# Reading a nanobody interface on a thioredoxin-dependent peroxiredoxin

The surface this nanobody covers on its target, a thioredoxin-dependent peroxiredoxin, centers on a helix that runs from charged residues into small ones: serine, glycine and alanine. Neighboring loops and strands add a mixed rim of polar and nonpolar side chains. All structures and outcomes here are computed rather than measured, so read every binding effect as a prediction.

Target sequence: MPLKEGDKAPDFHSTSVDAGGERPVGLGDYAGKTLVLYFYPKDDTPGCTKEACSFRDMSGEFAAAGAAILGVSPDSAVSHGKFIGKYQLPFPLMADEDHAIATAYGVWKEKSMYGKTYMGVERTTFVIDGKGVIRRIFPKVKVEGHVAEVLKSIAEL

Starting nanobody: QVQLQESGGGLVQPGGSLRLSCAASGFTFSNYWMYWVRQAPEKGLEWVSTISSKSGDTYYKDSVKGRFTVSRDNAKNTLYLQMNSLKPEDAAQYYCAAMGSSGYGYYVYRGQGTQVTVSS

A model of the two together, with the target as the first chain:
Amino acid sequence: MPLKEGDKAPDFHSTSVDAGGERPVGLGDYAGKTLVLYFYPKDDTPGCTKEACSFRDMSGEFAAAGAAILGVSPDSAVSHGKFIGKYQLPFPLMADEDHAIATAYGVWKEKSMYGKTYMGVERTTFVIDGKGVIRRIFPKVKVEGHVAEVLKSIAEL
Amino acid sequence: QVQLQESGGGLVQPGGSLRLSCAASGFTFSNYWMYWVRQAPEKGLEWVSTISSKSGDTYYKDSVKGRFTVSRDNAKNTLYLQMNSLKPEDAAQYYCAAMGSSGYGYYVYRGQGTQVTVSS
């Protein structure tokens, strides 16, 4: 069944990458904190770069709101490190190479391009409160204006 | 253990200047973006300024652009905010903050803050 607002967020455990290197991460590490968990298809592509840079540029607003940002894609930890370094992203990216986390969140979906089908991440953002409850879901994200919309929704919690 | 300690606040007249400092310890300061946030009475925390870890790129809330300058000294693990042309609406408790992650999740580190009061 698809996740809805009010559901407990599915647990996760994987590797995250930030400027300080690779570290283990799990949902429990965000206990007591609002978490913005955003799923994107692939590092260093035009839409995904625009989204990440928008979160970066507004990171001070999220810090003031007490909200953590964690990005998730099927890319490797090495790819995440390069993406973070290239665009100076101030928040971590979590590796989901086997797409198990995207699957648990219901965002690993069939896509079609030029008559070919493939599995991939549907761009989706979850706002999860400090008790692990999903408070907001932004499915099928259009990148323009999205980060500001997420920030506004946190102020209304 | 991460610690951030703000200093340099005080009472100034409108149009005056203050320089805030934030001494950091317990993490690799040079790897992290640093933030100034503030809180006026009965208001939430408000972002003021950001400085990146490596390139030293700076970002400002529109209302402080041209009046405030954020800087850092990575050798001294210290963050600064030069505040010029202070206005009554700048009066607040000012906090430095770091955004980062560890194997134990995301966290925002903030100190106890330093008070800035603007009155004639």

Numbering is sequential along each chain and follows no antibody scheme. Target residues are always marked as such; all others belong to the binder.

At the start, W33 in the first binding loop, CDR1, rests against target R56, Q88 and P90. Y35 lies over target S59 and G60 and hydrogen-bonds to that serine. In the framework, W47 covers target G60 and E61, while V37 and L45 meet target A64. S55 in CDR2 hydrogen-bonds to target Q88. In CDR3, M99 and V108 touch target A63, and Y106 lies against target Y30 and A68.

Each step edits the working design, meaning the best design so far.

## The target helix and its rim

Problem 1. How would Y35R with V108W change the interaction with the target?

Solution. It is predicted to weaken it, so neither edit is kept. Y35 had bonded to target S59 and V108 had touched target A63, but the variant cannot be placed reliably. A new charge and extra bulk may suit this close-fitting helix poorly, though their effects cannot be separated.

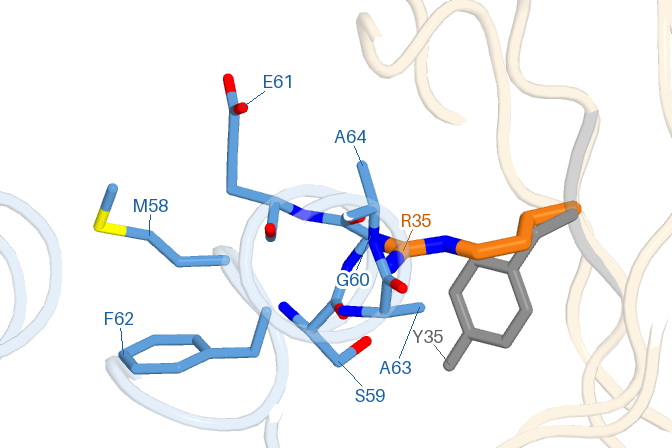
Y35R, overlaid on the earlier pose beside target S59, G60 and A63, with the old side chain gray, the new one orange and target residues blue. Throughout, dashed lines are the polar contacts of just the one model drawn; the discussion ignores those that don't recur across predictions.

Problem 2. With D57I, does the binder become less sticky toward the target?

Solution. Yes, it is predicted to be far less sticky, and the starting design stays. Binder D57 has no stable contact to lose, and the variant's binding position is uncertain, so the contacts do not explain the drop.

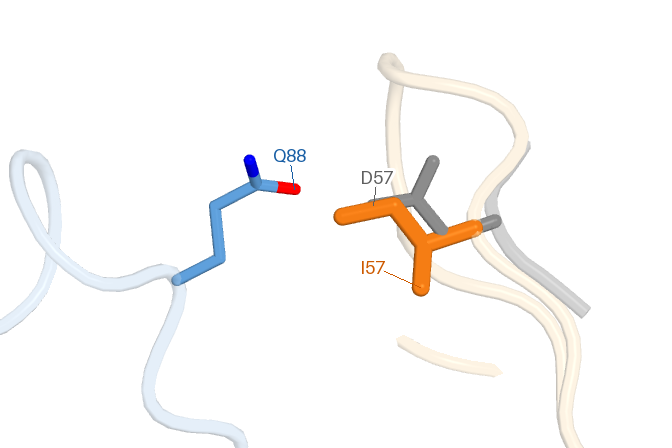
D57I near target Q88.

Problem 3. Does the variant with Y59R and V108M bind better or worse than the working design?

Solution. Better; predicted binding improves, and both edits carry forward. Y59 only grazed target R56 and D57, whereas R59 forms a salt bridge with that aspartate, despite the like charge of target R56 nearby. M108 keeps the contact with target A63. Elsewhere, S101 reaches target R23 and Y106 gains target P90 and P92, while S55 loses its bond to target Q88. The salt bridge plausibly helps, but neither edit is tested alone.

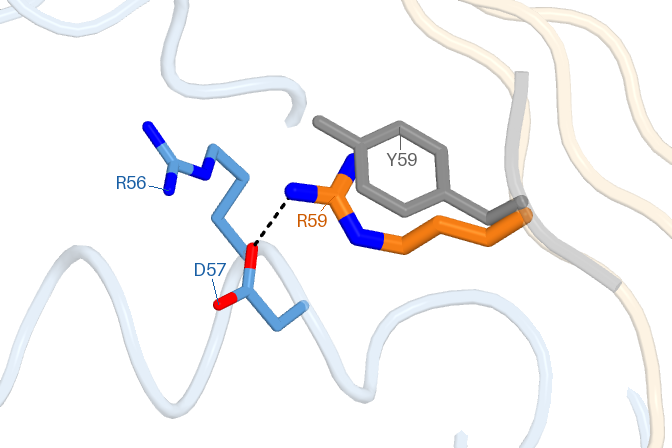
Y59R beside target R56 and D57.

Problem 4. What would Y35H with R59K do to the interaction?

Solution. It is expected to weaken it greatly, so both edits are dropped. The old residues held target S59, G60 and D57; the variant has no dependable modeled placement. Histidine keeps a ring and lysine keeps a charge, but their shorter reach and different bonding geometry may not reproduce those contacts.

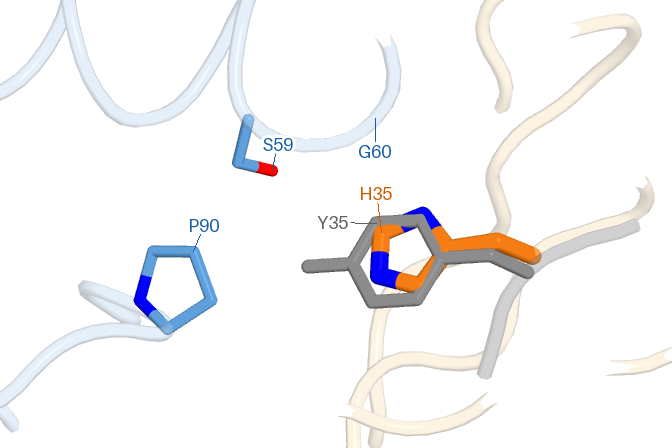
Y35H beside target S59, G60 and P90.

Problem 5. With R59 and M108 in place, does D57I make the binder less sticky?

Solution. No, it is predicted to become stickier, and I57 is kept. Binder D57 merely brushed target Q88, while isoleucine settles against target R56, probably along its hydrocarbon stem. W33 gains a hydrogen bond to the backbone of target Q88, although CDR3 loses contacts with target D18, K33 and P90. The same edit fares badly in step 2, so its value depends on the surrounding sequence.

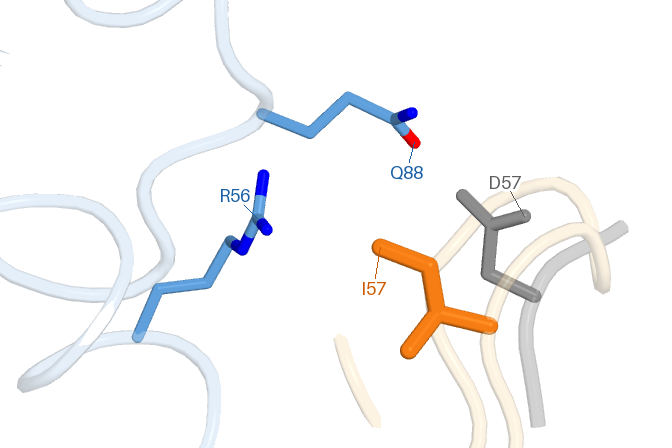
D57I beside target R56 and Q88.

Problem 6. Suppose you are considering the T50S variant. Does it bind better or worse than the working design?

Solution. Neither; predicted binding is about the same, and T50 stays. Both side chains only skim target G60, suggesting that threonine's extra methyl group matters little. CDR3 gains contacts with target D18, P90 and F91, while W33 stops resting against target Q88.

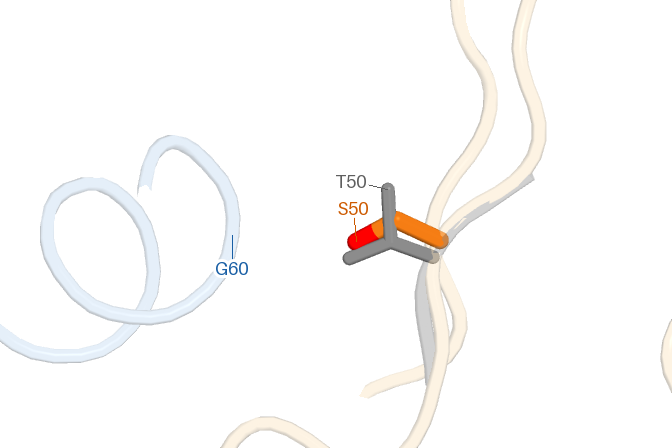
T50S near target G60.

## CDR3 and the flanking surface

Problem 7. How would W33Y with Y106R affect the interaction?

Solution. It would weaken it sharply, by prediction, and neither edit is kept. Y33 preserves contact with target Q88 and P90 but loses target R56. Y106 had nestled against target Y30, A68 and P92, with a backbone bond to target D29; R106 makes only glancing contacts. Broad aromatic surfaces probably suit both sites, though either edit could dominate the loss.

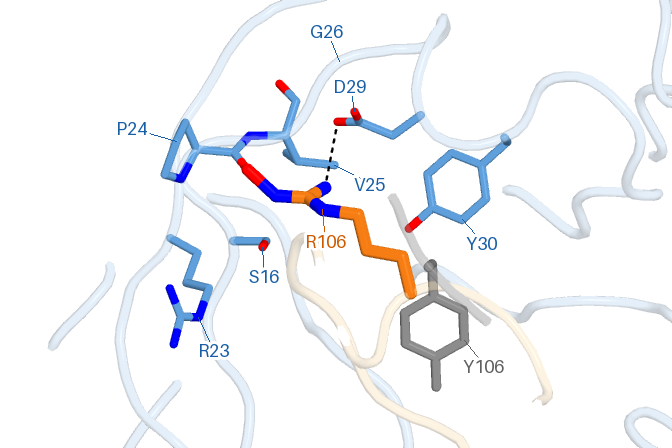
Y106R among target S16, R23, D29 and Y30.

Problem 8. With Y104G and Y107D, does the binder lose stickiness?

Solution. No, its computed binding strengthens, and both edits carry forward. Both tyrosines had made only faint contact. D107 now forms a salt bridge with target K33, while G104 sits loosely near target D29 and K33. S101 also gains a bond to target D18, and Y106 meets target F91. Charge pairing, reduced bulk or glycine's backbone freedom could each contribute.

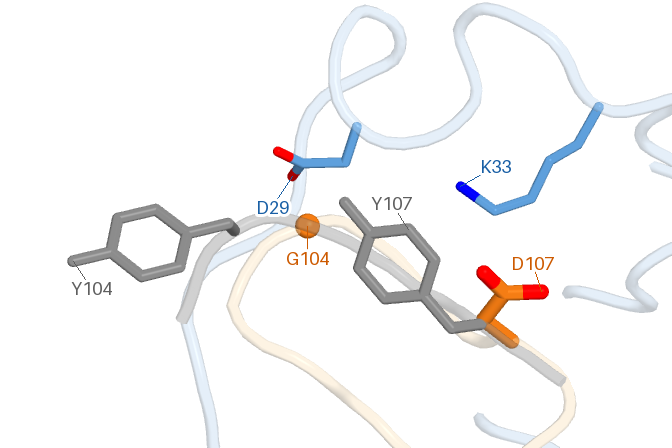
Y107D and Y104G beside target D29 and K33.

## Along the helix face

Problem 9. Is the variant with I57M and M99G a better or worse binder than the working design?

Solution. Worse; predicted binding drops, and the pair is set aside. M57 still lies against target R56, but G99 has no side chain to reach target A63, and Y106 loses target F91. The missing nonpolar contact at position 99 is a likely cause, though it is not isolated.

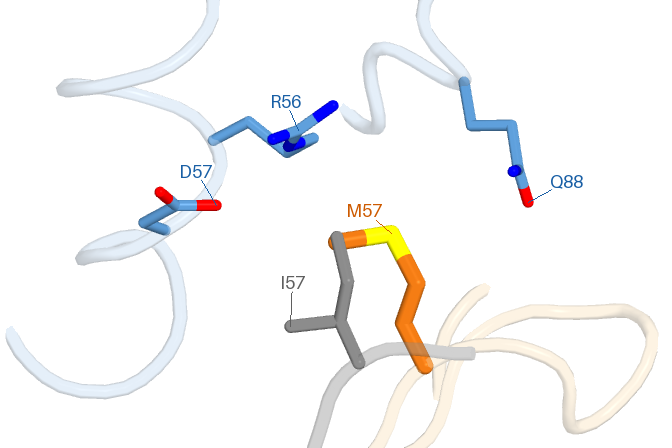
I57M beside target R56, D57 and Q88.

Problem 10. How would Y35W with G103L change binding?

Solution. It is predicted to weaken it greatly, so the working design stands. W35 touches target G60 and P90 but gives up tyrosine's hydrogen bond to target S59. L103 loses glycine's faint contact with target D29, and Y106 leaves target F91. A larger ring seems no substitute for a well-placed hydroxyl, although leucine may also disturb CDR3.

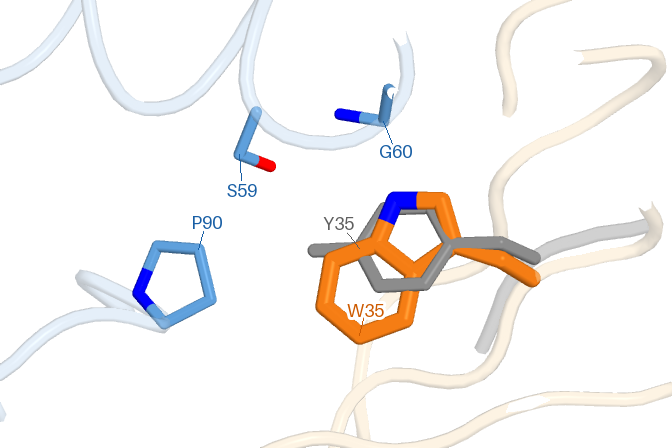
Y35W beside target S59, G60 and P90.

Problem 11. Does Y35V alone leave the binder less sticky?

Solution. Yes, it is less sticky in the model, and Y35 stays. Valine loses target S59 and scarcely reaches target G60. CDR3 picks up contacts with target Y30, S59 and A64 while losing others with target R23 and P92. This single edit shows that Y35 matters to the prediction, probably through both its reach and its hydroxyl.

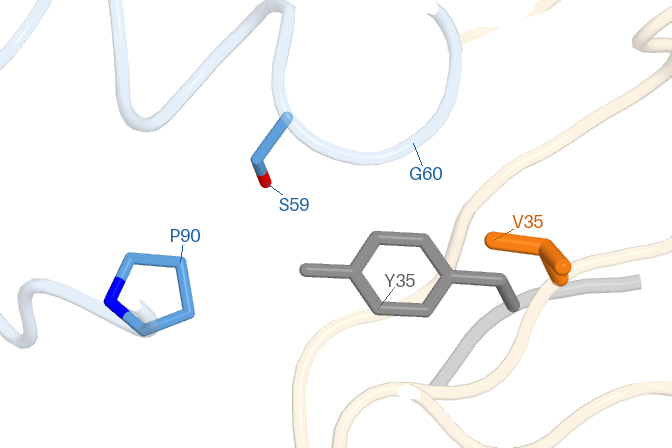
Y35V beside target S59, G60 and P90.

## The charged edges

Problem 12. If you order the variant with R59Y and G104Y, should you expect better or worse binding?

Solution. Far worse; predicted binding falls steeply, and both edits are discarded. Y59 still touches and hydrogen-bonds to target D57, but lacks the salt bridge that R59 now makes with target E61. Y104 remains peripheral, near target G28 and D29, and CDR3 loses target D18 and F91. Together with step 3, this suggests that arginine suits the acidic patch, though position 104 may share the responsibility.

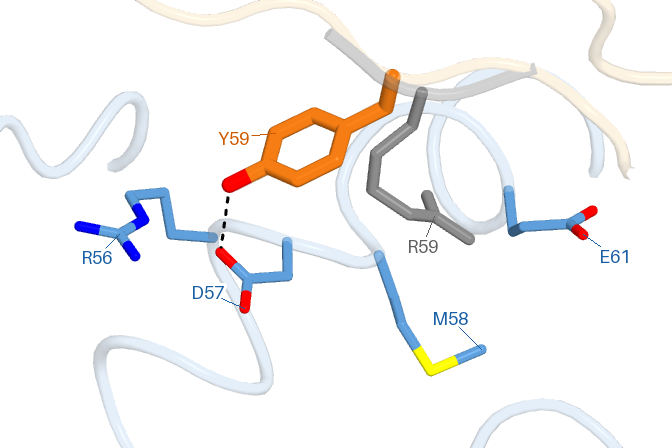
R59Y beside target R56, D57 and E61.

Problem 13. What effect would T50S with D107S have on the interaction?

Solution. It is predicted to strengthen it, and both edits join the working design. S50, like threonine, hardly meets target G60. S107 rests against target K33, giving up aspartate's salt bridge. The neutral result for T50S in step 6 points toward D107S, but the background has since changed. The contacts do not explain the gain.

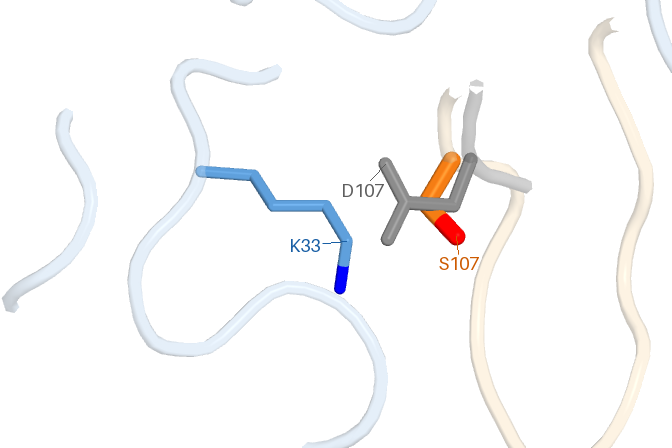
D107S beside target K33.

Problem 14. With G104R and S107E, does the binder grip the target less well?

Solution. No, its modeled grip is about equal, and the edits are not kept. Where G104 only brushed target D29, R104 makes a backbone hydrogen bond with target K33. E107 adds a salt bridge to its contact with the same lysine, and Y106 gains target P90. Such polar contacts may barely repay the cost of displacing water.

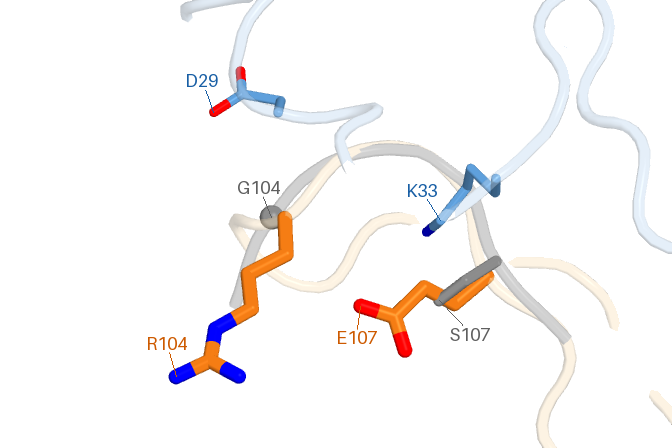
G104R and S107E beside target D29 and K33.

## The target loops and the end of the helix

Problem 15. Does the variant with N31K and M108A bind better or worse than the working design?

Solution. Much worse, by prediction, so neither edit stays. K31 makes fuller contact with target A19 than asparagine did, but A108 no longer reaches target A63. G105 also loses its backbone bond to target D29, and Y106 loses target D18. Methionine may both cover the helix and brace CDR3, although an effect of K31 cannot be excluded.

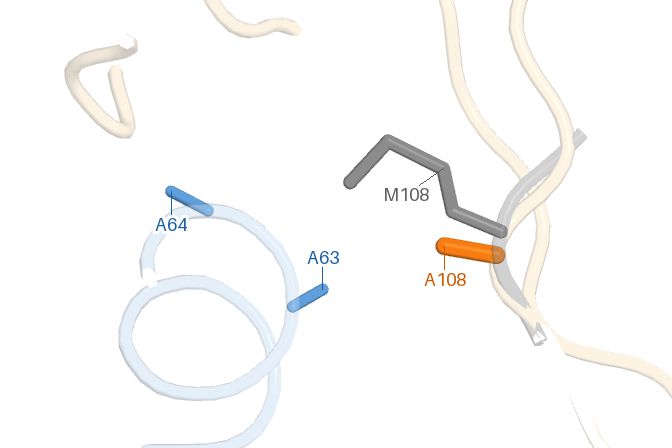
M108A beside target A63 and A64.

Problem 16. How would Y32F with G104L alter the interaction?

Solution. It is expected to weaken it, and the working design is unchanged. F32 loses tyrosine's contact with target A19, and L104 loses glycine's light touch on target D29. S101 no longer rests against target R23, and the backbone bond between G105 and target D29 disappears. The missing hydroxyl, a shifted CDR3 or both may be responsible.

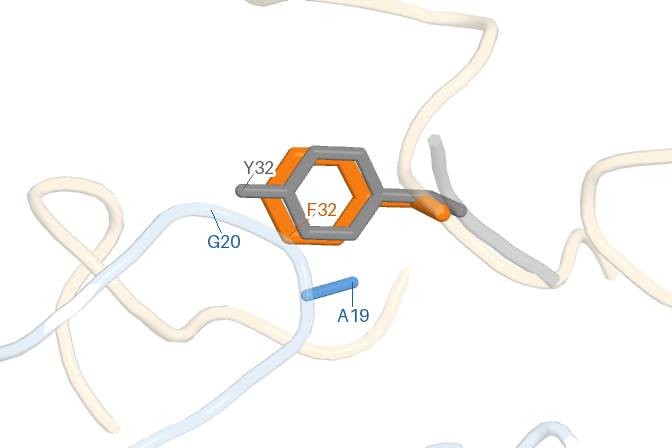
Y32F beside target A19 and G20.

Problem 17. Does K54G make the binder any less sticky?

Solution. No, it is predicted to be about equally sticky, and K54 remains. Lysine and glycine are each only marginally in touch with target Q88, so this side chain appears to contribute little.

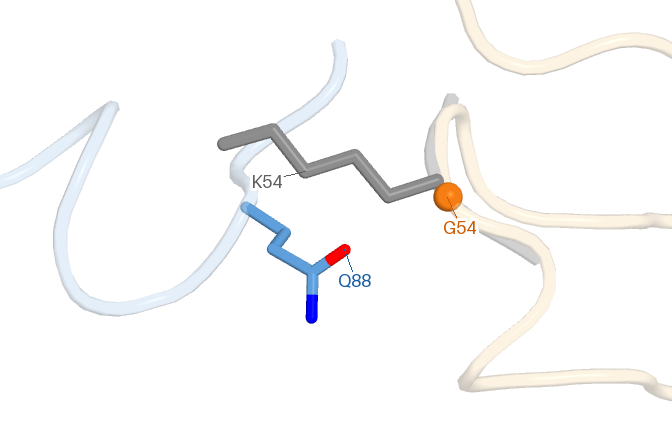
K54G near target Q88.

Problem 18. You are weighing the variant with M99L and S101A. Does it bind better or worse?

Solution. Neither; computed binding is about the same, and the edits are not adopted. Leucine preserves methionine's contact with target A63. A101 still touches target R23 but loses serine's hydrogen bonds to target D18 and R23, while I57 slips away from target R56. Those hydrogen bonds seem dispensable, unless leucine offsets their loss.

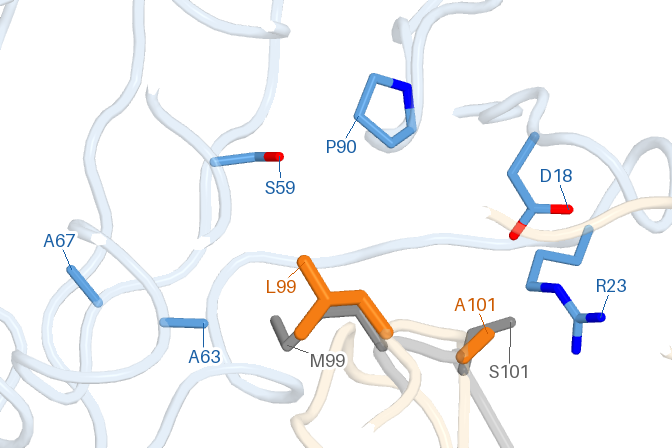
S101A and M99L with target D18, R23 and A63.

## What this target wants from a binder

The best design overall comes from step 13 and differs from the start by T50S, D57I, Y59R, Y104G, Y107S and V108M. It is predicted to bind far better than the starting nanobody, and its interface is modeled with confidence.

Final nanobody: QVQLQESGGGLVQPGGSLRLSCAASGFTFSNYWMYWVRQAPEKGLEWVSSISSKSGITRYKDSVKGRFTVSRDNAKNTLYLQMNSLKPEDAAQYYCAAMGSSGGGYSMYRGQGTQVTVSS

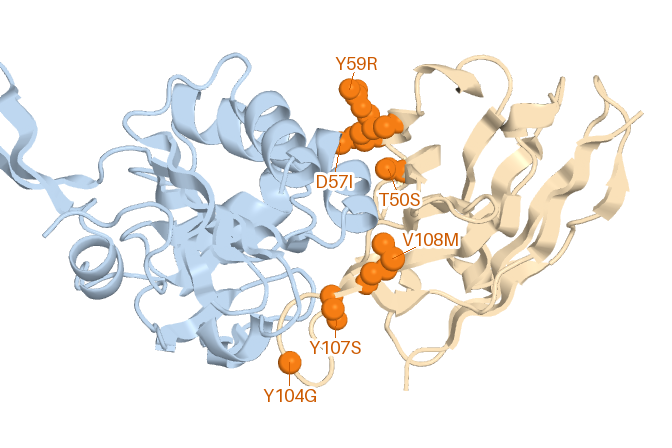
The whole final complex, with the target pale blue, the binder pale orange and side chains that differ from the start as orange spheres.

Along the helix, the predictions favor tyrosine at position 35, covering target S59 and G60 and bonding to the serine, with W47 alongside. They favor arginine at 59 near target D57 and E61, and isoleucine at 57 against target R56 once R59 and M108 are present. Positions 99 and 108 appear to need nonpolar side chains that reach target A63: methionine serves at both, and leucine is tolerated at 99.

Around the rim, the favored designs retain W33 against target R56, Q88 and P90, Y106 against target D18, F91 and P92, and Y32 against target A19. Small residues suit positions 104 and 107, although arginine and glutamate together do about as well. A salt bridge to target K33 appears optional, and positions 50, 54 and 101 tolerate the smaller residues tested.

The predictions argue against replacing Y35 and, on the less certain evidence of paired edits, against trimming 99 or 108 to glycine or alanine, exchanging R59 or the rim aromatics, or putting leucine or tyrosine at 104. They also favor judging each edit in its current background, since the same substitution can hurt one design and help another.